A nanobody against an avidin family protein

The binder covers a patch of the target made of a short helix, the loops around it and several neighbouring strands. This surface mixes acidic side chains with exposed backbone and nonpolar groups. The target is an avidin family protein from Alphaproteobacteria, possibly one domain of it, and the binder is a 121-residue nanobody.

Target sequence: MILKRFACSLSLLALPFGAGAQSLAPQTTWVNDHAKLVIQSVDGGGQLAGTYTNYDAGFGCAGRPFPVTGWIDGDLISFTVHRTDPANCTIIQAWTGFVRDGQLLVEYLAAATEGGRSGPIKGTDRYRQQ

Starting nanobody: QVQLVESGGGLVQAGGSLRLSCAASGFTISSYNGHWYRQAPGKEREWVAAIKDDGSKTHYADSVKGRFTISRDNAKNTVYLQMNSLKPEDTAVYYCNVRPSMWDEYGPSYWGQGTQVTVSS

Co-folded model of the target and the binder:
Amino acid sequence: MILKRFACSLSLLALPFGAGAQSLAPQTTWVNDHAKLVIQSVDGGGQLAGTYTNYDAGFGCAGRPFPVTGWIDGDLISFTVHRTDPANCTIIQAWTGFVRDGQLLVEYLAAATEGGRSGPIKGTDRYRQQ
Amino acid sequence: QVQLVESGGGLVQAGGSLRLSCAASGFTISSYNGHWYRQAPGKEREWVAAIKDDGSKTHYADSVKGRFTISRDNAKNTVYLQMNSLKPEDTAVYYCNVRPSMWDEYGPSYWGQGTQVTVSS
Repeated sequence: MILKRFACSLSLLALPFGAGAQSLAPQTTWVNDHAKLVIQSVDGGGQLAGTYTNYDAGFGCAGRPFPVTGWIDGDLISFTVHRTDPANCTIIQAWTGFVRDGQLLVEYLAAATEGGRSGPIKGTDRYRQQ
Repeated sequence: QVQLVESGGGLVQAGGSLRLSCAASGFTISSYNGHWYRQAPGKEREWVAAIKDDGSKTHYADSVKGRFTISRDNAKNTVYLQMNSLKPEDTAVYYCNVRPSMWDEYGPSYWGQGTQVTVSS
């Protein structure tokens, strides 16, 4: 009886799309105050091509775009970036995350050999679609 | 209490120079990487330059390389941007930004309120 009423009530409402502004679609750009992810293409198997740029001077090669290697499946993403310039930077960074409520939410783990600092670097980040 | 204040903006003729300063108060910038960004009317904010907390490395956007120099004086708690050979396309509000340099302390960044630079032709 109660389950019948729940089902009937929900079926009578014109629900809005749950999709929001998310979509890790080709030719999209995702930004925050220190970084940019450009998704250029996504092939039939979900492999993405694009670039990642980080503007923080504490990360290698600030302001330079580097190609990403990774995967997109719906609102899910994972990718790796090798940011390297032999004189200036070496960092390998892996990201995993998803789009929720129009924002790209990620966790990352990186390895770097910059400025006498070594070992894993981890954190979270948040991007909006540009 | 904590703030960054930019100064040194203004109106200048093309080919001229300006020196921007970004003074921190309420915290010490010696453990922060420094950055300059700019935003022209109707355009996205763009990164301009970056400097390591100890000043050992600097980076520049291609559009400003050879004309702009970022520097810092940690004893004065200040980051600078020397802008030479200014062009009308350098017209923008310039923002200072600092972020913690410690890899395991990914804390908040601090932003100034911006200073207007206008380059007349």

Numbering runs sequentially along each chain and follows no antibody scheme. All structures and all shifts in binding described here come from computation, and none has been checked by experiment. Each candidate is built on, and compared with, the best design so far, called the baseline. Substitutions are always in the binder.

The first candidate changes R to S at position 99, in CDR3. The arginine forms salt bridges with the target's D33 and D56 and rests against its H34. The substitution is predicted to diminish binding sharply, and no reliable bound arrangement emerges. Serine is short and neutral, so it probably leaves both acids without their positive partner.

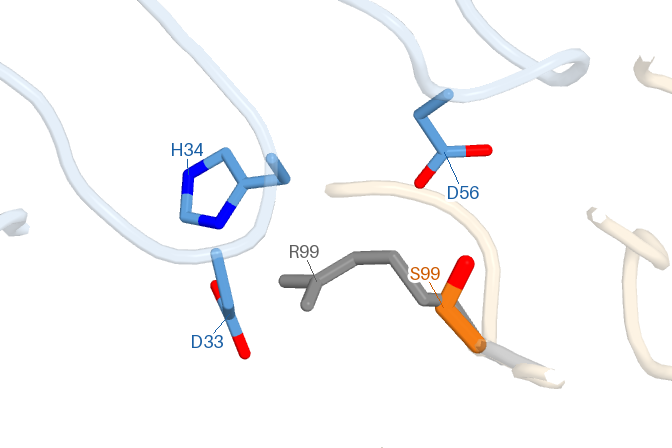
R to S at position 99, overlaid on the baseline pose near target D33, H34 and D56, with the old side chain gray, the new one orange and target residues blue. Throughout, dashed lines are the polar contacts of just the one model drawn; the description keeps to bonds found in a majority of the models.

Next come two CDR2 substitutions, I to F at position 51 and K to I at position 57. The isoleucine only grazes target A57, while the lysine lies against target N88 and hydrogen-bonds to its backbone. Together they are predicted to boost binding, and this candidate becomes the baseline. F51 still only grazes the target, and I57 keeps the contact with N88 without the hydrogen bond. Elsewhere, binder M102 and the like-charged D54 come close to target E114, while binder N33 and S109 lose hydrogen bonds to target D56 and D33, respectively. These mixed shifts offer no clear explanation, and neither substitution can be credited alone.

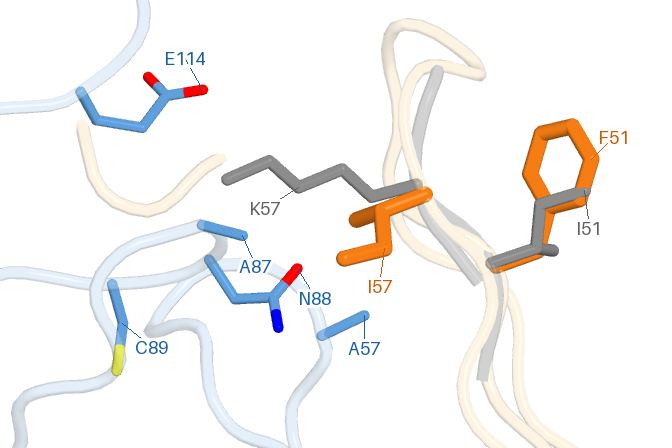
I to F at position 51 and K to I at position 57, with target A57, N88 and E114.

Another pair is A to Y at position 50, in CDR2, and E to W at position 105, in CDR3. The alanine sits against target A57, and the glutamate brushes target I121 and K122. The pair is predicted to destabilize the complex severely, leaving its geometry uncertain. Tyrosine may be too large for alanine's place, though the tryptophan could also be responsible.

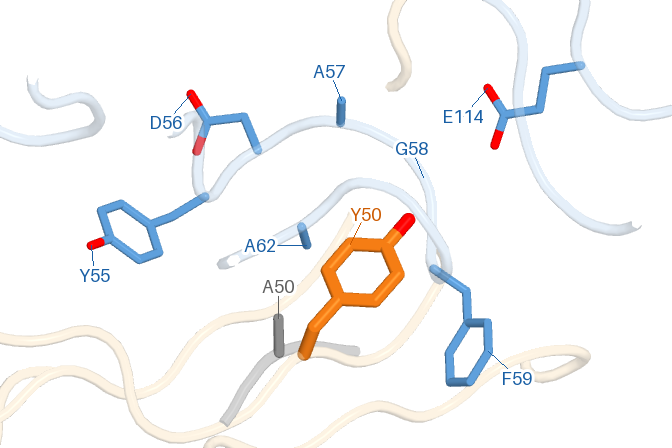
A to Y at position 50, with target Y55, D56, A57 and A62.

Now take R to Y at position 99 with M to H at position 102, both in CDR3. The arginine pairs with the target's two aspartates and here also hydrogen-bonds to its H34. The methionine lies across target G58, F59, E114 and I121. A large drop in binding is predicted, with no dependable pose. Losing the positive charge could be enough to explain it, so the histidine's effect remains unknown.

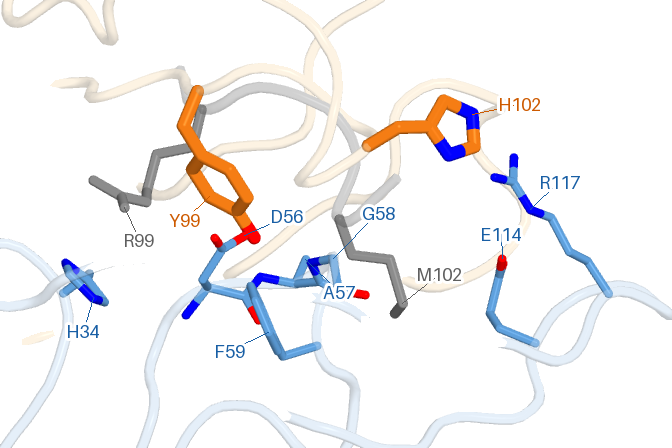
R to Y at position 99 and M to H at position 102, overlaid on the baseline pose near target H34, D56, F59 and E114.

The next candidate combines N to I at position 33, in CDR1, with D to E at position 54, in CDR2. The asparagine touches target A57, and the aspartate sits near another acid, target E114. This combination is predicted to diminish binding greatly, and the model cannot place the nanobody with confidence. Branched isoleucine may crowd the helix, or the longer glutamate may increase repulsion.

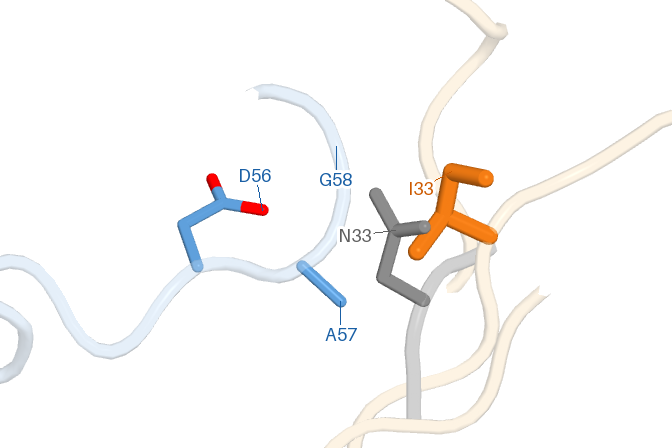
N to I at position 33, with target D56, A57 and G58.

R to Y at position 99 returns, this time with M to Q at position 102. The arginine's salt bridges and the methionine's contacts around target F59 and I121 are again involved. The complex is predicted to be strongly destabilized and has no settled pose. Glutamine is about as long as methionine but more polar, and any effect of that is obscured by the loss of the arginine.

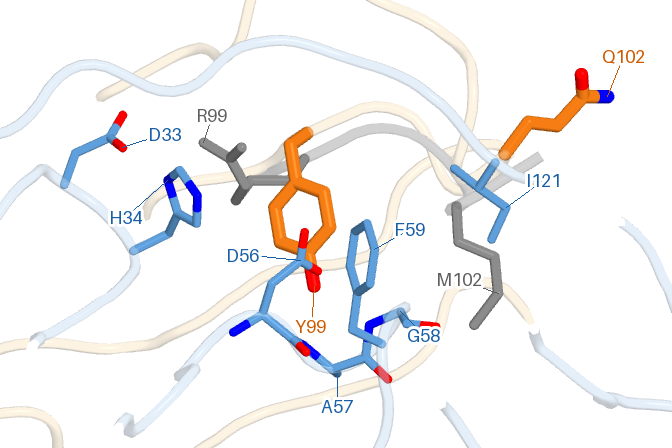
R to Y at position 99 and M to Q at position 102, overlaid on the baseline pose near target D33, D56, F59 and I121.

A single substitution, R to Q at position 99, replaces the partner of target D33, H34 and D56 with a neutral amide. It is predicted to diminish binding steeply, again without a trustworthy pose. Glutamine reaches further than serine and can donate hydrogen bonds, so the likely requirement is arginine's charge together with its full length.

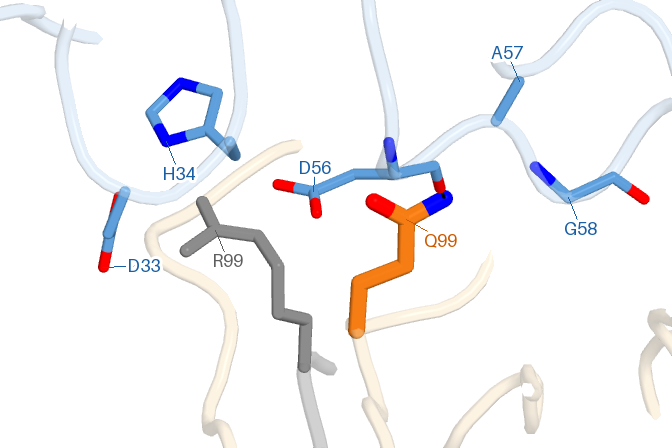
R to Q at position 99, with target D33, H34 and D56.

Consider N to K at position 33, where the asparagine rests on target A57 with the acidic D56 nearby. The prediction is a heavily destabilized complex with no well-defined arrangement. A neighbouring acid does not guarantee a salt bridge, and lysine may simply be too long for this spot.

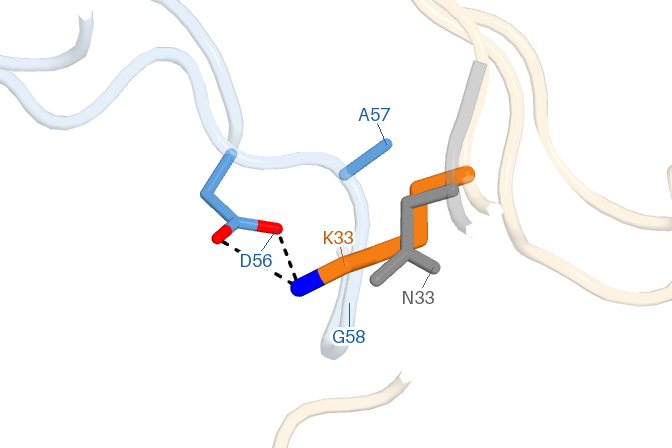
N to K at position 33, with target D56, A57 and G58.

The following candidate changes W to Y at position 103, in CDR3. The tryptophan spreads over target A112, R117, S118, G119 and I121 and hydrogen-bonds to target E114. Binding is predicted to be much diminished. Tyrosine keeps that hydrogen bond and touches E114, R117 and I121, but misses A112, S118 and G119. Binder N33 and H59 gain contacts, while binder K52 loses its salt bridge to E114 and binder I57 leaves target N88. A single ring probably covers too little of the strand surface.

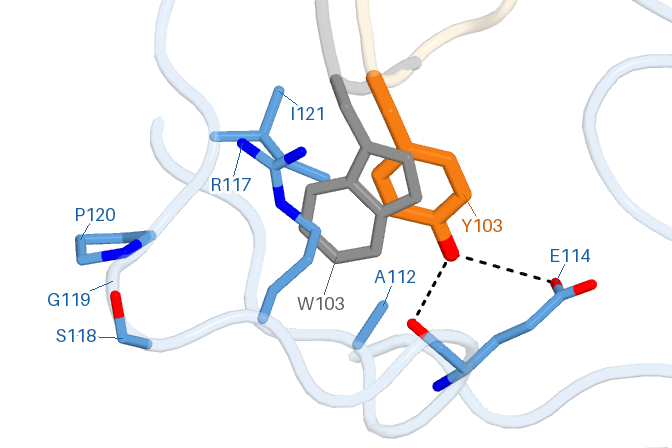
W to Y at position 103, with target A112, E114, R117, G119 and I121.

With W to Q at position 103, the same broad contact from target A112 to I121 is handed to a flexible polar chain. This is predicted to destabilize the complex markedly. Glutamine touches only target F59, and the contacts of binder K52 and I57 vanish again, although binder N33 regains its bond to target D56. An amide apparently cannot stand in for a wide, flat ring system.

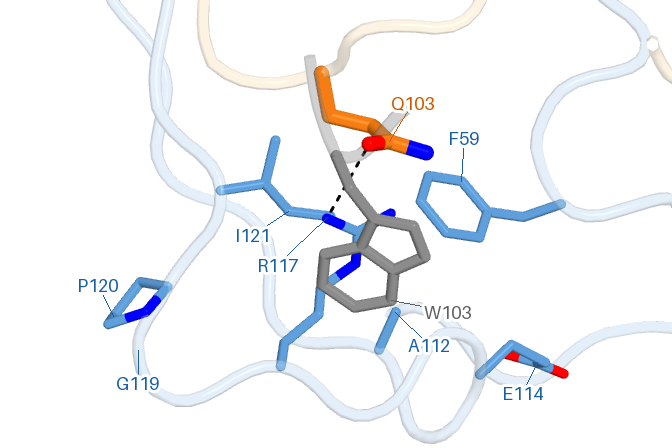
W to Q at position 103, with target F59, A112, E114, R117 and I121.

Next, N to G at position 33 is paired with D to E at position 54. The original residues lie beside target A57 and E114, respectively. The pair is predicted to diminish binding drastically and yields no credible pose. Glycine may loosen CDR1 or give up a useful contact, but the glutamate, shared with the earlier isoleucine candidate, could account for both results.

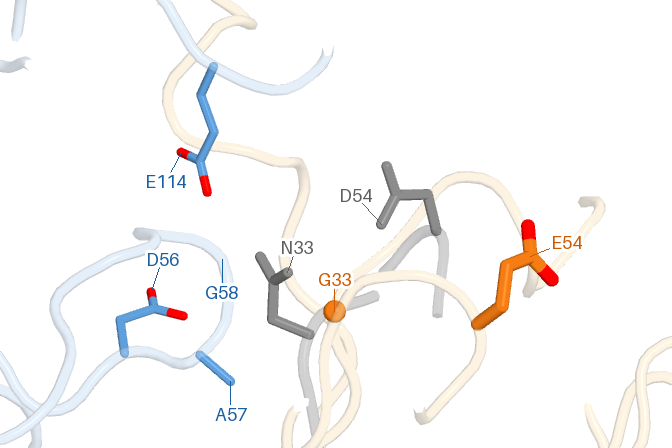
N to G at position 33 and D to E at position 54, with target D56, A57, G58 and E114.

Another candidate carries K to Y at position 52, in CDR2, and E to L at position 105. The lysine forms a salt bridge with target E114, while the glutamate only skims target I121 and K122. Strong destabilization is predicted, and the binder's placement is unresolved. The lost salt bridge is the likelier cause, though the pairing prevents a firm assignment.

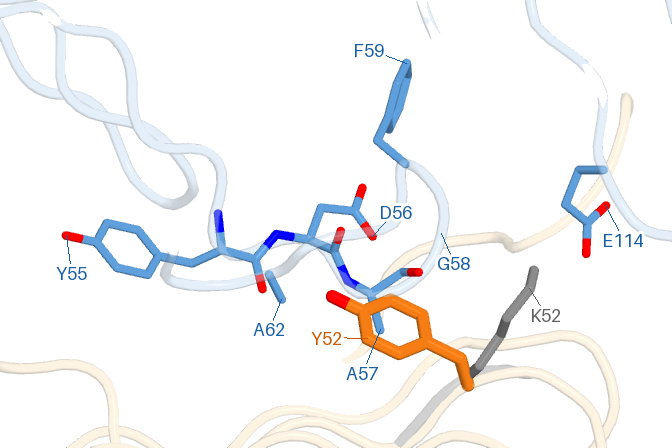
K to Y at position 52, overlaid on the baseline pose near target A57, G58 and E114.

Further along CDR3 are Y to K at position 106 and P to L at position 108. Neither original residue makes lasting contact with the target. These substitutions are predicted to stabilize the complex, and both enter the baseline. The new side chains also lack steady contacts, but binder N33 gains a hydrogen bond to the backbone of target G58, and binder W103 settles against target E114. The effect is presumably indirect, perhaps through the shape of the loop, and cannot be assigned to either substitution alone.

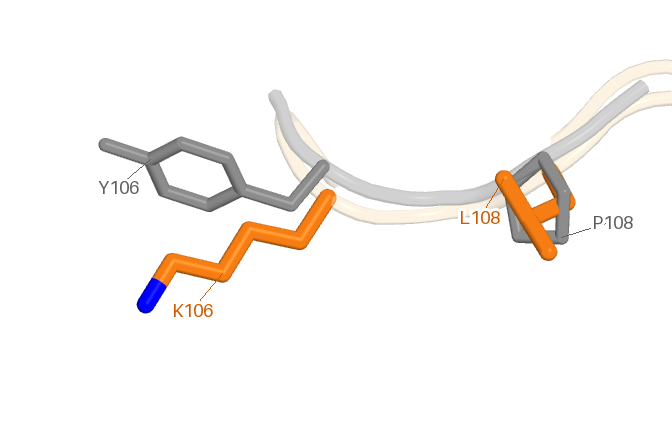
Y to K at position 106 and P to L at position 108, with no target residue near enough to draw.

Now consider N to A at position 33. The asparagine touches target A57 and has its new hydrogen bond to the G58 backbone. Alanine is predicted to boost binding and is carried forward. It keeps the A57 contact, and binder K52 takes over the bond to G58, retaining its salt bridge to target E114 while fitting less closely against it. Binder M102 reaches target A112, and binder A50 loses touch with target A57. A methyl group may suit a tight site, making room for neighbours where isoleucine and lysine would crowd them, while still offering a contact that glycine cannot.

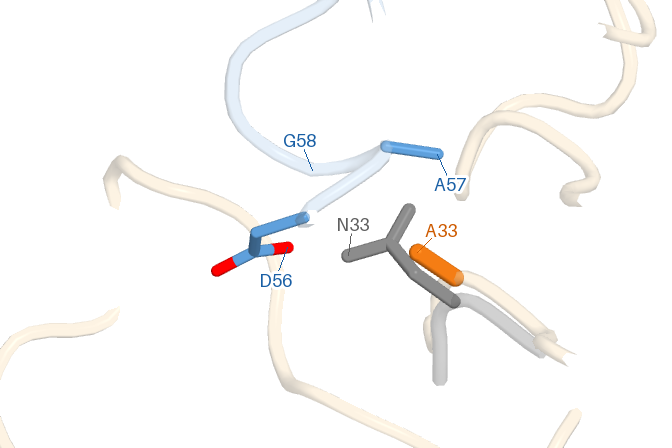
N to A at position 33, with target D56, A57 and G58.

The next substitution is K to L at position 52, where the lysine now engages both target E114 and the G58 backbone. It is predicted to diminish binding severely, with no convincing pose. Leucine, like the earlier tyrosine, lacks the charged amine that probably makes this position useful.

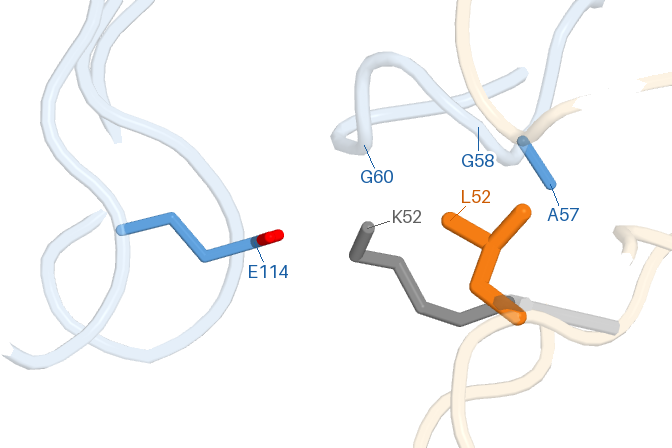
K to L at position 52, overlaid on the baseline pose near target A57, G58 and E114.

R to V at position 99 then comes with M to V at position 102. The arginine bridges target D33 and D56, and the methionine spans target G58, F59, A112, E114 and I121. The complex is predicted to be greatly destabilized, and its arrangement is uncertain. Valine is uncharged and probably too short for either role, but the missing arginine again masks the effect at position 102.

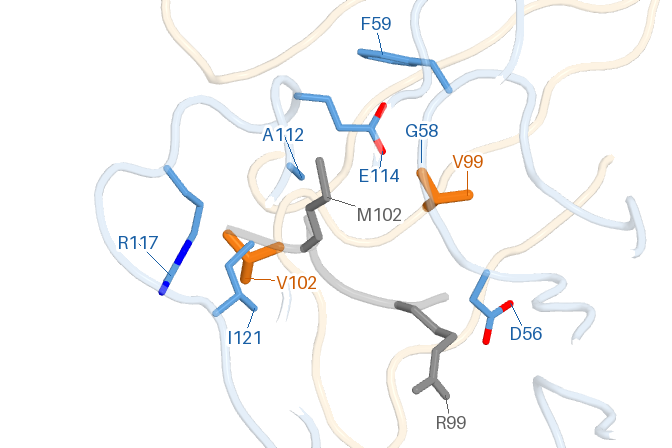
R to V at position 99 and M to V at position 102, with target D56, F59, A112, E114 and I121.

W to F at position 103 alters the ring that covers the target's strands from A112 to I121 and hydrogen-bonds to its E114. Binding is predicted to diminish substantially. Phenylalanine touches only target R117 and I121 and cannot make the hydrogen bond, and binder K52 loses its bond to target G58. Since tyrosine keeps the E114 bond and also fares poorly, the size of the ring system seems to matter most.

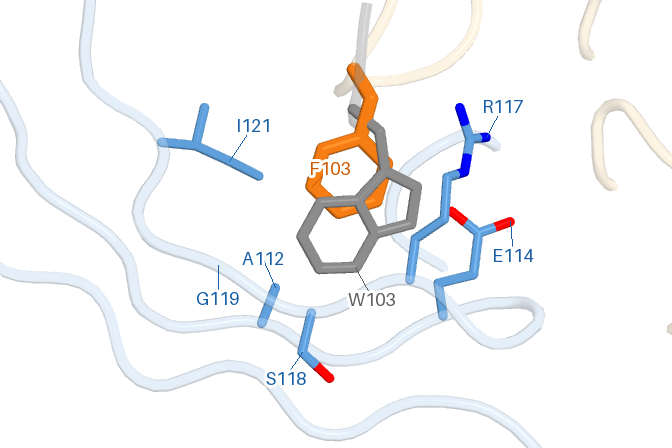
W to F at position 103, with target A112, E114, R117, G119 and I121.

In CDR2, D to F at position 53 replaces a residue that makes only glancing contact with target A57 and G58. This is predicted to destabilize the complex badly, and no reliable pose is found. So light a contact does not explain the result, though the aspartate may support the turn beside binder K52, or the ring may not fit.

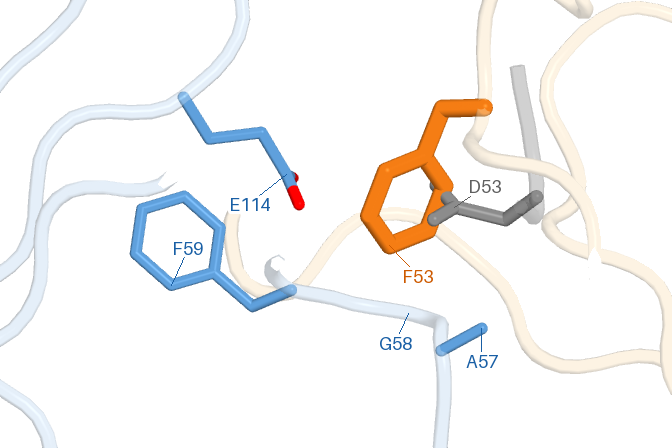
D to F at position 53, with target A57, G58, F59 and E114.

The best design overall carries N to A at position 33, I to F at 51, K to I at 57, Y to K at 106 and P to L at 108. It is predicted to bind far better than the starting nanobody, and its interface is modelled with confidence.

Final nanobody: QVQLVESGGGLVQAGGSLRLSCAASGFTISSYAGHWYRQAPGKEREWVAAFKDDGSITHYADSVKGRFTISRDNAKNTVYLQMNSLKPEDTAVYYCNVRPSMWDEKGLSYWGQGTQVTVSS

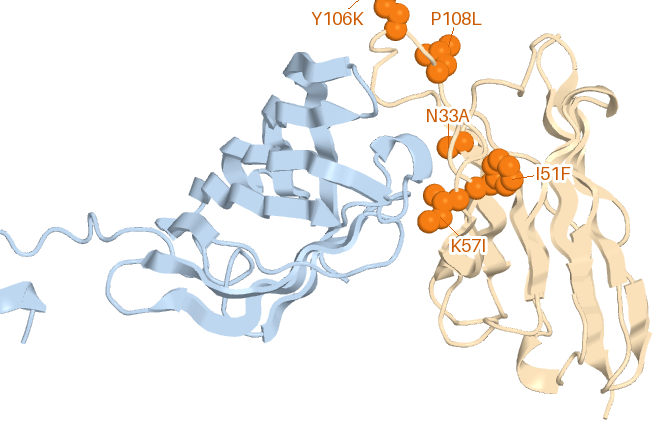
The whole final complex, with the target pale blue, the binder pale orange and side chains that differ from the start as orange spheres.

Against this target, the predictions favor long, positive side chains facing the acids: arginine at binder position 99 for target D33 and D56, and lysine at 52 for target E114 and the G58 backbone. They favor tryptophan at 103 to cover the strands and a small alanine at 33 beside the helix. Methionine at 102 fills the space between target F59 and I121, although it is never varied alone. Binder H35, Y37, E44, W47, H59 and W111 complete the modelled interface and remain untested. The predictions argue against neutral replacements at 99 or 52, smaller side chains at 103, lysine at 33 and phenylalanine at 53, and less certainly against bulk at 50 or a longer acid at 54. The room for predicted improvement lies around the main contacts, in substitutions that leave the salt bridges and the tryptophan intact.